An arginine flanked along its strand by a glutamate and a histidine marks the site on this target, a bacterial SRPBCC family protein. The binder is an antibody Fv. All structures and outcomes here are computed predictions, not measurements.

Target: MIQRLVTSQVVNKPLDVVWRFFATPKNLNRITPPRMGFNFVSGFDQEMKEGLLIEYKVQILPLITTSWLTEITYMTPLESFVDEQRIGPYRFWYHEHRFHSLGTQTLVSDTITYSLPFGIIGNSPIPSAFVRSQLQSIFSYRHEKVNAIFNDDN

Starting design: VH: EVQLVQSGAEVKKPGASVKVSCKASGYIFTRDPMHWVRQAPGQGLEWIGGIWPNSGLTKYRQKFQGRVTMTADTSTSTVYMELSSLRSEDTAVYYCARKGNPGRFSRDDERGFVWGQGTLVTVSS VL: DVQVTQSPSSLSASVGDRVTITCRSSQSLKLSSGINRLSWYLHKPGKAPQLLIYEASNRASGVPDRFSGSGSGTDFTLTISSLQPEDFATYYCMQDDPPPYTFGQGTKVEIK

Structure prediction before any mutation:
């Protein structure tokens, strides 16, 4: 079943500054909840470009860590980029990042289109409501950290 | 195919309000902002403002601030522009317009505005 | 606010003529990526505006090869290499970063 999560946030910095932050793979760690156990394996210290492969490990459930291989499949500088899962816990993962200039501010939008595999753990399905709740929690954390980084100093 | 279909022509008296609708199809409605532009008789094109449907964020040109309200209904993929305290100089054709941003699976190849058919609003005393 | 100014405001030309319209911006429209946030539109009475050129130089889908855009930063040009009967219209340039978005005052191309 295809599901979609859509979120957006106004950042009190101009487009160039905001774009550079999000288009730097290493910065993902700064906006990911610590409970995810987020560890970069490879690709994180390169400039973002179409075809870039980024490998990391994440804890998707308590005591369950998985490898995630991400490809940057589409990139329009200062407008958007897309990351897609190549190896990971989802059957389908398509994450569009969009950036809209508002003058001295930037609107950052995220659209995640995803579907869950059947039997992630021993062929048992994870309830879709639980996964959606976890994604919402991750993006709530991301929203708070982005505010702390960009908006608290105004 | 991206389509923007606007509500029909309106005739209003000075001091009234008008609400013009724009129904979008052929793209992910929340992905792109929707803009409103008008052209008064014998005049050029004038940007009124825009709305980002996902957040509800609006930006208006200063001259319309306080008189214009833009809203979006994501369940029907429709944006609305309401202009209040109408004057004779508000007589114009009002267009909604969407500026696309191509994605990997998007059929939207263009980076400029795709326009609705326009809505004539006539303000007569 | 960013202002864009077109020149000329009108011109008369014959079918087959080469036409050049200029657009000047009060500040640079060039992003750090090198992209120029300027577009050109054709507008005929009773019809919606039609996109011709986006990002200063890219022809929109379905637009004939006789239309071309050039320029960077603050100075931009729309060129129609050989006017056709359907090209008699009003042309507008527009900047779309940052808000408020602004149009040039228009250039009316009339048949001589």
């Amino acid at each position: 079943m295809i599901q979609r999560l859509v979120t957006s946030q106004v950042v009190n910095k101009p487009l160039d500054v905001v774009w550079r932050f999000f288009a730097t793979p290493k910065n993902l760690n700064r906006i990911t909840p610590p409970r995810m156990g987020f560890n970069f394996v490879s690709g994180f210290d390169q400039e973002m470009k179409e075809g870039l492969l980024i490998e990391y490990k994440v804890q998707i459930l308590p005591l369950i860590t998985t490898s995630w291989l991400t490809e940057i499949t589409y990139m329009t500088p200062l407008e958007s980029f897309v990351d897609e899962q190549r190896i990971g816990p989802y059957r389908f993962w398509y994450h569009e990042h969009r950036f809209h200039s508002l003058g001295t501010q930037t609107l950052v939008s995220d659209t995640i289109t995803y579907s869950l595999p059947f039997g992630i753990i021993g062929n048992s399905p994870i309830p879709s409501a639980f996964v959606r709740s976890q994604l919402q929690s991750i993006f709530s954390y991301r929203h708070e950290k982005v505010n702390a980084i960009f908006n608290d100093d105004n | 195919e991206v389509q923007l279909v606007q509500s029909g022509a309106e005739v209003k008296k000075p001091g009234a309000s008008v609400k013009v609708s724009c129904k979008a199809s052929g793209y992910i409605f929340t992905r792109d902002p929707m803009h409103w532009v008008r052209q008064a008789p014998g005049q050029g094109l004038e940007w009124i403002g825009g709305i980002w449907p996902n957040s509800g964020l609006t930006k208006y040109r200063q001259k319309f601030q306080g008189r214009v309200t833009m809203t979006a209904d994501t369940s029907t993929s429709t944006v609305y522009m309401e202009l209040s305290s109408l004057r004779s100089e508000d007589t114009a054709v009002y267009y909604c317009a969407r500026k696309g941003n191509p994605g990997r699976f998007s059929r939207d190849d263009e980076r400029g505005f795709v326009w609705g058919q326009g809505t004539l609003v006539t303000v007569s005393s | 606010d960013v202002q864009v100014t077109q020149s000329p405001s009108s011109l008369s030309a014959s079918v087959g003529d080469r036409v050049t319209i200029t657009c000047r911006s009060s500040q640079s429209l060039k992003l750090s990526s090198g992209i120029n946030r300027l577009s050109w539109y054709l507008h005929k009475p009773g019809k919606a505006p039609q996109l011709l050129i986006y990002e200063a130089s890219n022809r929109a889908s379905g637009v004939p090869d006789r239309f071309s855009g050039s320029g960077s930063g603050t100075d931009f040009t729309l060129t129609i290499s050989s006017l056709q009967p359907e090209d008699f219209a009003t042309y507008y340039c527009m900047q779309d970063d940052p808000p408020p978005y602004t149009f040039g005052q228009g250039t009316k191309v009339e048949i001589k």

Numbering runs sequentially along each chain, not by an antibody scheme. Binder residues carry VH or VL, and residues without a prefix are the target's. Each mutant is built on and compared with the reference, the best design so far.

## VL D97L

Under VL D97L, predicted affinity for the target rises sharply. In CDR-L3, VL Asp97 hydrogen bonds to Ser101, which the leucine only grazes, and VH Arg31 also loses its backbone hydrogen bond to Arg98. These contacts do not explain the gain, though removing a charge may lower the cost of shedding water on binding. This mutant becomes the reference.

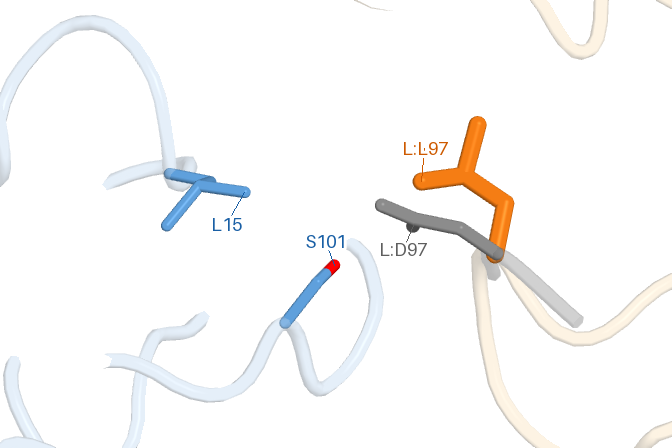
VL D97L near Leu15 and Ser101, with the old side chain gray, the new one orange and target residues blue. In every panel, a dashed line is a polar contact in that particular model; only those that persist from model to model count as bonds in the text.

## VH R31W and P33R

If VH R31W and P33R go ahead, the reference is expected to remain by far the better binder. In CDR-H1, VH Arg31 forms a salt bridge with Glu96, and VH Pro33 rests against His100. The mutant cannot be placed reliably on the target. Losing the bridge or crowding His100 could be responsible, but the edits are not separated.

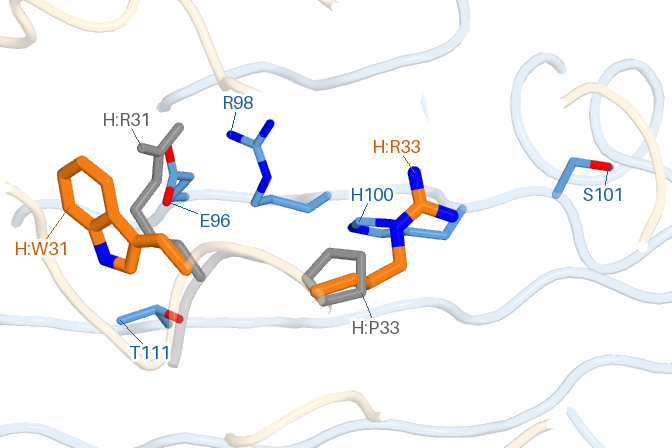
VH R31W and P33R laid onto the reference pose, with Glu96, Arg98, His100, Ser101 and Thr111.

## VL S33M

The thing to know about VL S33M is that it weakens the modelled interaction. VL Ser33, in CDR-L1, just brushes the loop residues Pro77 and Leu78. Methionine settles against Pro77, and backbone hydrogen bonds appear elsewhere, so the contacts leave the decline unexplained.

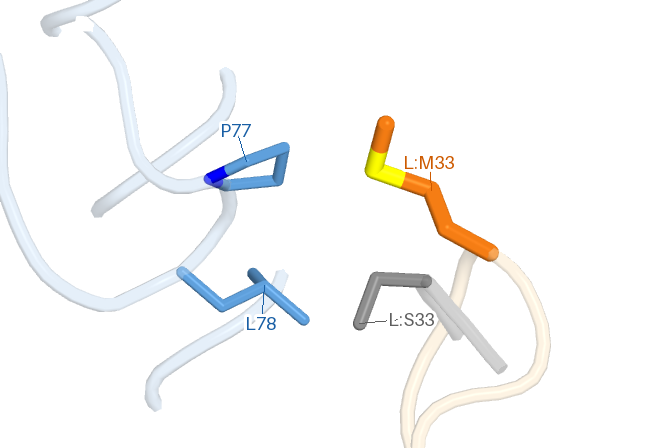
VL S33M beside Pro77 and Leu78.

## VH N54L and VL S32H

The mutant with VH N54L and VL S32H is predicted to bind far more weakly than the reference. VH Asn54 in CDR-H2 lies against Val6, while VL Ser32 in CDR-L1 hydrogen bonds to Asp16. No dependable model of the new contacts emerges. Histidine may be too large to preserve that bond, but either edit could be at fault.

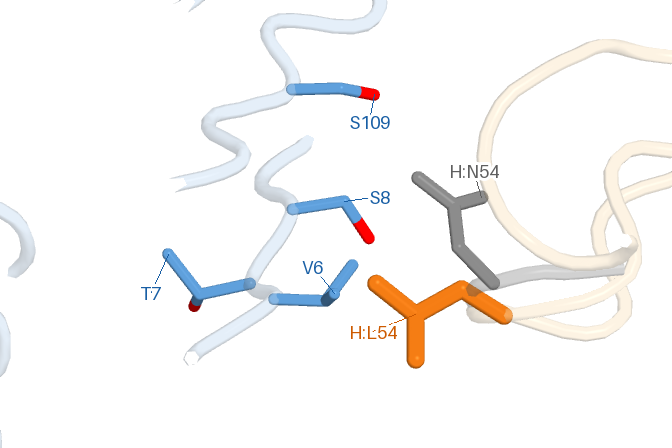
VH N54L with Val6, Thr7, Ser8 and Ser109.

## VH D32R

Under VH D32R, computed affinity falls steeply. VH Asp32 in CDR-H1 forms a salt bridge with Arg98 in the starting design, although it only skims that residue in the reference. The mutant's position on the target is uncertain. A longer, positive side chain would plausibly both crowd and repel Arg98.

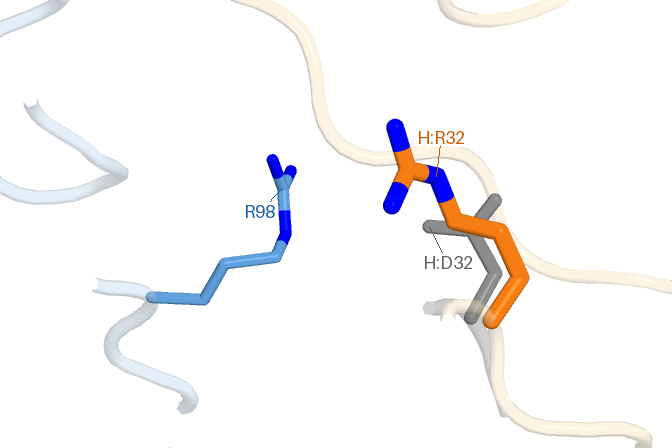
VH D32R laid onto the reference pose, next to Arg98.

## VH P102Y

If VH P102Y is made, the reference stays the better predicted binder. VH Pro102 in CDR-H3 lightly touches Tyr74, Glu79, Ser80 and Arg98. Tyrosine presses against Glu79 and makes a backbone hydrogen bond to Ser80, but packing is lost between VH Arg104 and Thr73 and between VH Arg111 and Glu79. Proline's rigid ring may hold the loop in a shape that serves its neighbours.

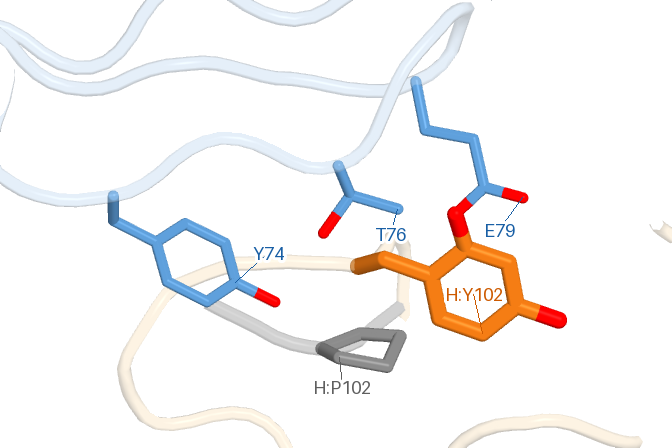
VH P102Y with Tyr74, Thr76 and Glu79.

## VL S33V

The main point about VL S33V is that it greatly weakens the predicted interaction. The serine has only marginal contact with Pro77 and Leu78, yet valine leaves the complex without a reliable arrangement. Since methionine also loses ground, this position seems to favor a small polar residue, perhaps for the sake of CDR-L1's shape.

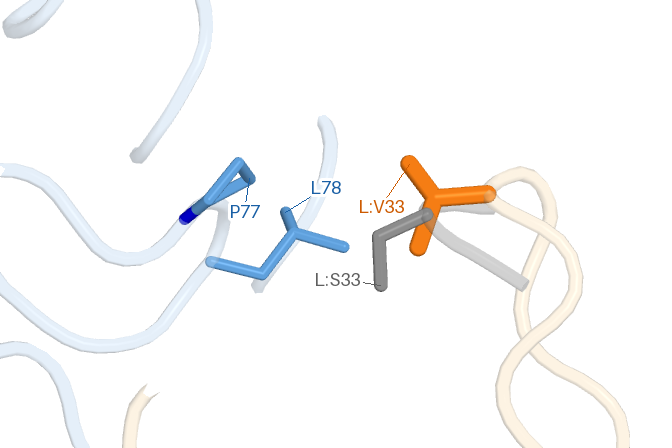
VL S33V laid onto the reference pose, near Pro77 and Leu78.

## VH N54S and S55V

The mutant carrying VH N54S and S55V is modelled as a weaker binder than the reference. In CDR-H2, VH Ser54 trades the asparagine's contact with Val6 for a hydrogen bond to Ser8. VH Val55 leans on Ser8, which the old serine hardly reaches, and VH Arg111 stops packing against Glu79. The Ser8 contacts may not repay these losses, though neither edit is tested alone.

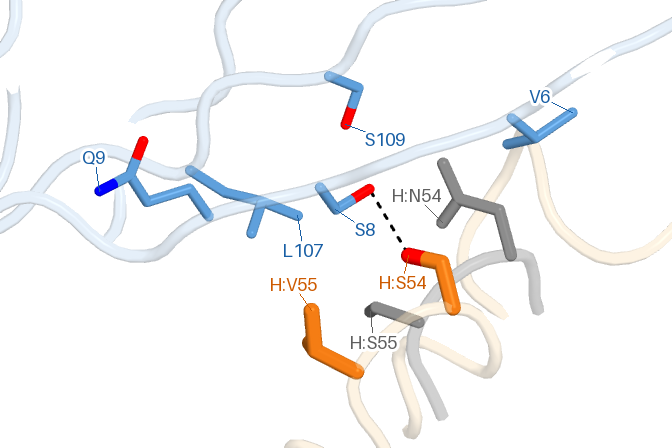
VH N54S and S55V with Val6, Ser8, Gln9, Leu107 and Ser109.

## VH S55M and VL L31V

Under VH S55M and VL L31V, expected affinity drops a long way. In the reference, VH Ser55 grazes Ser8 and Leu107, and VL Leu31 makes a hydrophobic contact with Leu78. The mutant's contacts cannot be read with confidence. Methionine may crowd the target's strands, or the shorter valine may fail to reach Leu78.

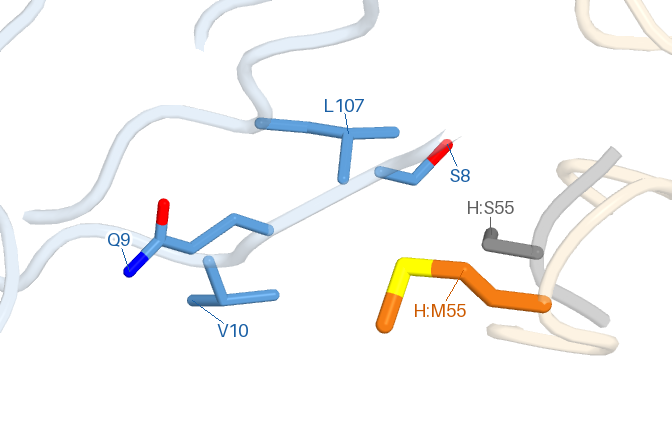
VH S55M with Ser8, Gln9, Val10 and Leu107.

## VH G103N and VL L31Y

If VH G103N and VL L31Y go ahead, the reference keeps the lead in predicted binding. VH Gly103 brushes Tyr74 and Glu96, and asparagine brushes only Tyr74. VL Tyr31 retains the leucine's contact with Leu78. VL Arg37 gains a salt bridge to Glu79, but VH loses packing against Thr73, Glu79 and Leu102. The interface appears to shift around the larger side chains, with neither singled out.

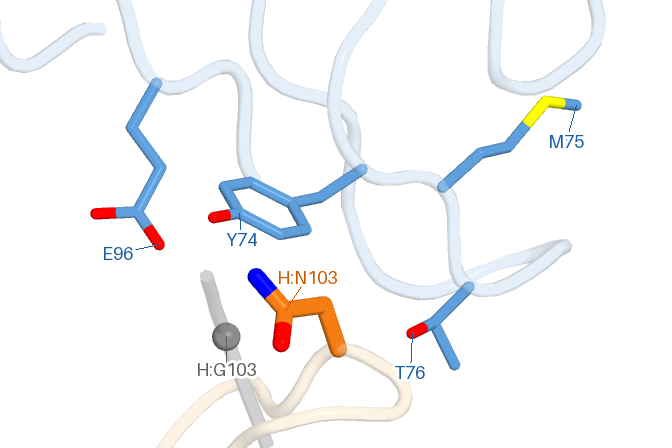
VH G103N with Tyr74, Met75, Thr76 and Glu96.

## VH N101T

What matters about VH N101T is that it strengthens the computed interaction. At this CDR-H3 position, threonine keeps the asparagine's packing against Arg98 and adds a hydrogen bond to His100, while VH Pro102 settles onto Thr76 and Glu79. The short hydroxyl side chain seems well placed, enough to outweigh losing the VH Arg111 salt bridge to Glu79 and the VH Pro33 contact with His100. The edit joins VL D97L in the reference.

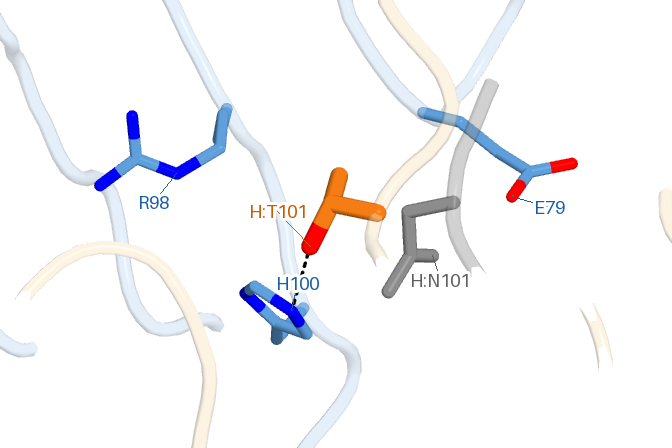
VH N101T with Glu79, Arg98 and His100.

## VH T30Y and W52F

The mutant with VH T30Y and W52F is a stronger predicted binder than the reference. In CDR-H1, VH Thr30 scarcely reaches Val6 and Arg98, whereas tyrosine lies against Arg4, Val6 and Thr111 and hydrogen bonds to Arg4. In CDR-H2, VH Phe52 keeps the tryptophan's contacts with Leu102 and Leu107 and adds His100, which VH Pro33 also regains. Tyrosine's reach and phenylalanine's compact ring may both help, but their shares are unknown. Both edits enter the reference.

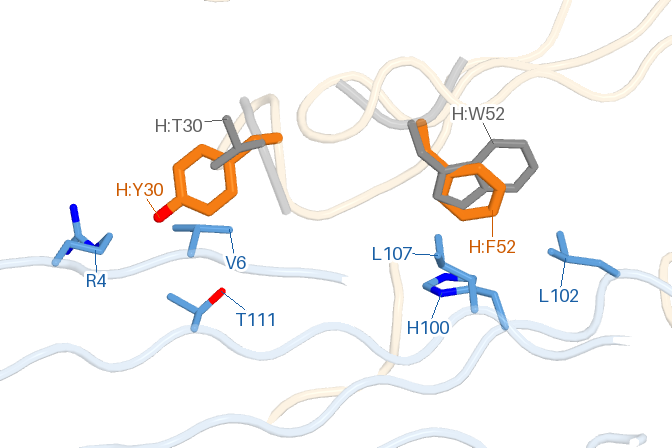
VH T30Y and W52F with Arg4, Val6, His100, Leu102, Leu107 and Thr111.

## VH R104Q

Under VH R104Q, modelled affinity goes down sharply. VH Arg104 in CDR-H3 lies along Thr73, Tyr74 and Tyr94, hydrogen bonds to Thr73 and forms a salt bridge with Glu84, despite the nearby Arg86. Glutamine keeps both tyrosine contacts and hydrogen bonds to Tyr94, but gives up Thr73 and Glu84. A neutral amide appears to be a poor substitute for arginine's reach and charge.

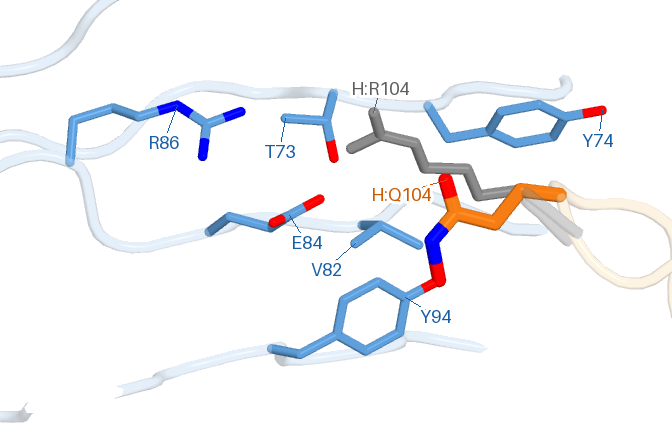
VH R104Q with Thr73, Tyr74, Val82, Glu84, Arg86 and Tyr94.

## VH F52L

If VH F52L is made, the reference is predicted to bind much better than the mutant. VH Phe52 spans His100, Leu102 and Leu107, while leucine holds only Leu107. VH Leu57 also comes off Leu102, and VH Arg104 and VH Phe105 come off Tyr94. Hydrophobicity alone seems insufficient, and a flat ring may help seat the wider interface.

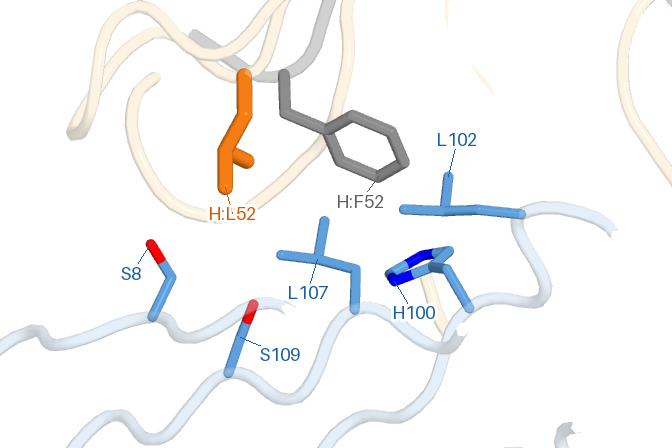
VH F52L with Ser8, His100, Leu102, Leu107 and Ser109.

## VH R104P

The thing to know about VH R104P is that it weakens the predicted interaction. Proline sits against Tyr74 and Val82, losing the arginine's contacts with Thr73, Glu84 and Tyr94. Both replacements at this position forfeit the salt bridge, yet proline costs less than glutamine, possibly because its nonpolar contact with Val82 partly compensates.

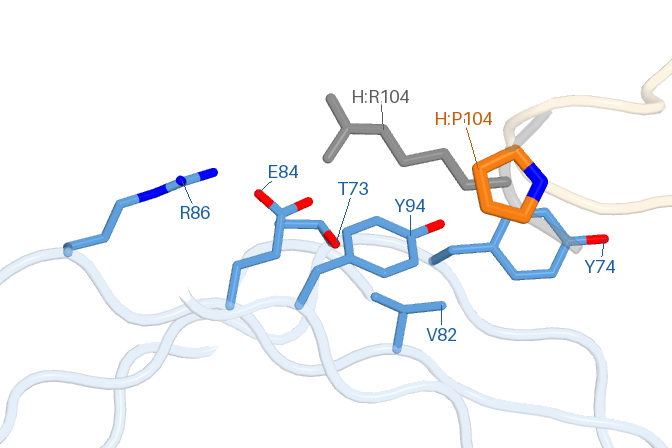
VH R104P with Thr73, Tyr74, Val82, Glu84, Arg86 and Tyr94.

## The overall best

The top-ranked design combines VL D97L with VH T30Y, W52F and N101T. It is predicted to bind far better than the starting design, with a confidently modelled interface.

Final design: VH: EVQLVQSGAEVKKPGASVKVSCKASGYIFYRDPMHWVRQAPGQGLEWIGGIFPNSGLTKYRQKFQGRVTMTADTSTSTVYMELSSLRSEDTAVYYCARKGTPGRFSRDDERGFVWGQGTLVTVSS VL: DVQVTQSPSSLSASVGDRVTITCRSSQSLKLSSGINRLSWYLHKPGKAPQLLIYEASNRASGVPDRFSGSGSGTDFTLTISSLQPEDFATYYCMQDLPPPYTFGQGTKVEIK

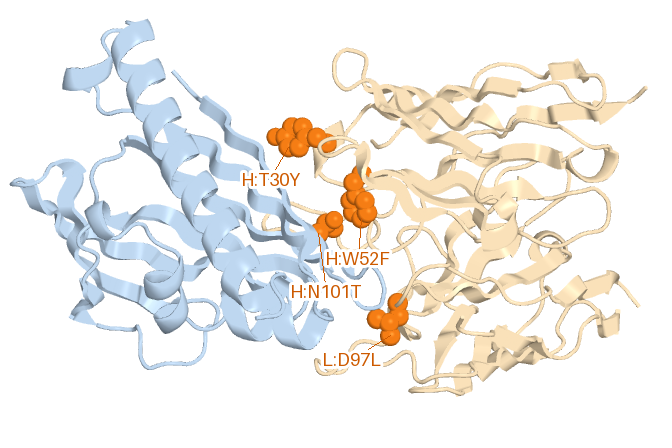
The whole final complex, with the target pale blue, the binder pale orange and side chains that differ from the start as orange spheres.

## What this target wants

The predictions favor an interface carried mainly by VH. They call for an aromatic ring at VH 52 against His100, Leu102 and Leu107, with VH Leu57 alongside, and for arginine at VH 104, reaching past the tyrosines to Glu84. Threonine suits VH 101, where it hydrogen bonds to His100. Tyrosine at VH 30 and arginine at VH 31 engage Arg4 and Glu96 respectively, though the evidence for each comes from paired edits.

On VL, the predictions prefer leucine to aspartate at position 97, and serine to methionine or valine at position 33. The best design also keeps VL Leu31 against Leu78 and VL Ser32 bonded to Asp16.

The models argue against arginine at VH 32 beside Arg98, tyrosine in place of VH Pro102, leucine at VH 52 and neutral replacements for VH Arg104. They also caution against trusting a new local contact, since several mutants gain one and still lose predicted affinity.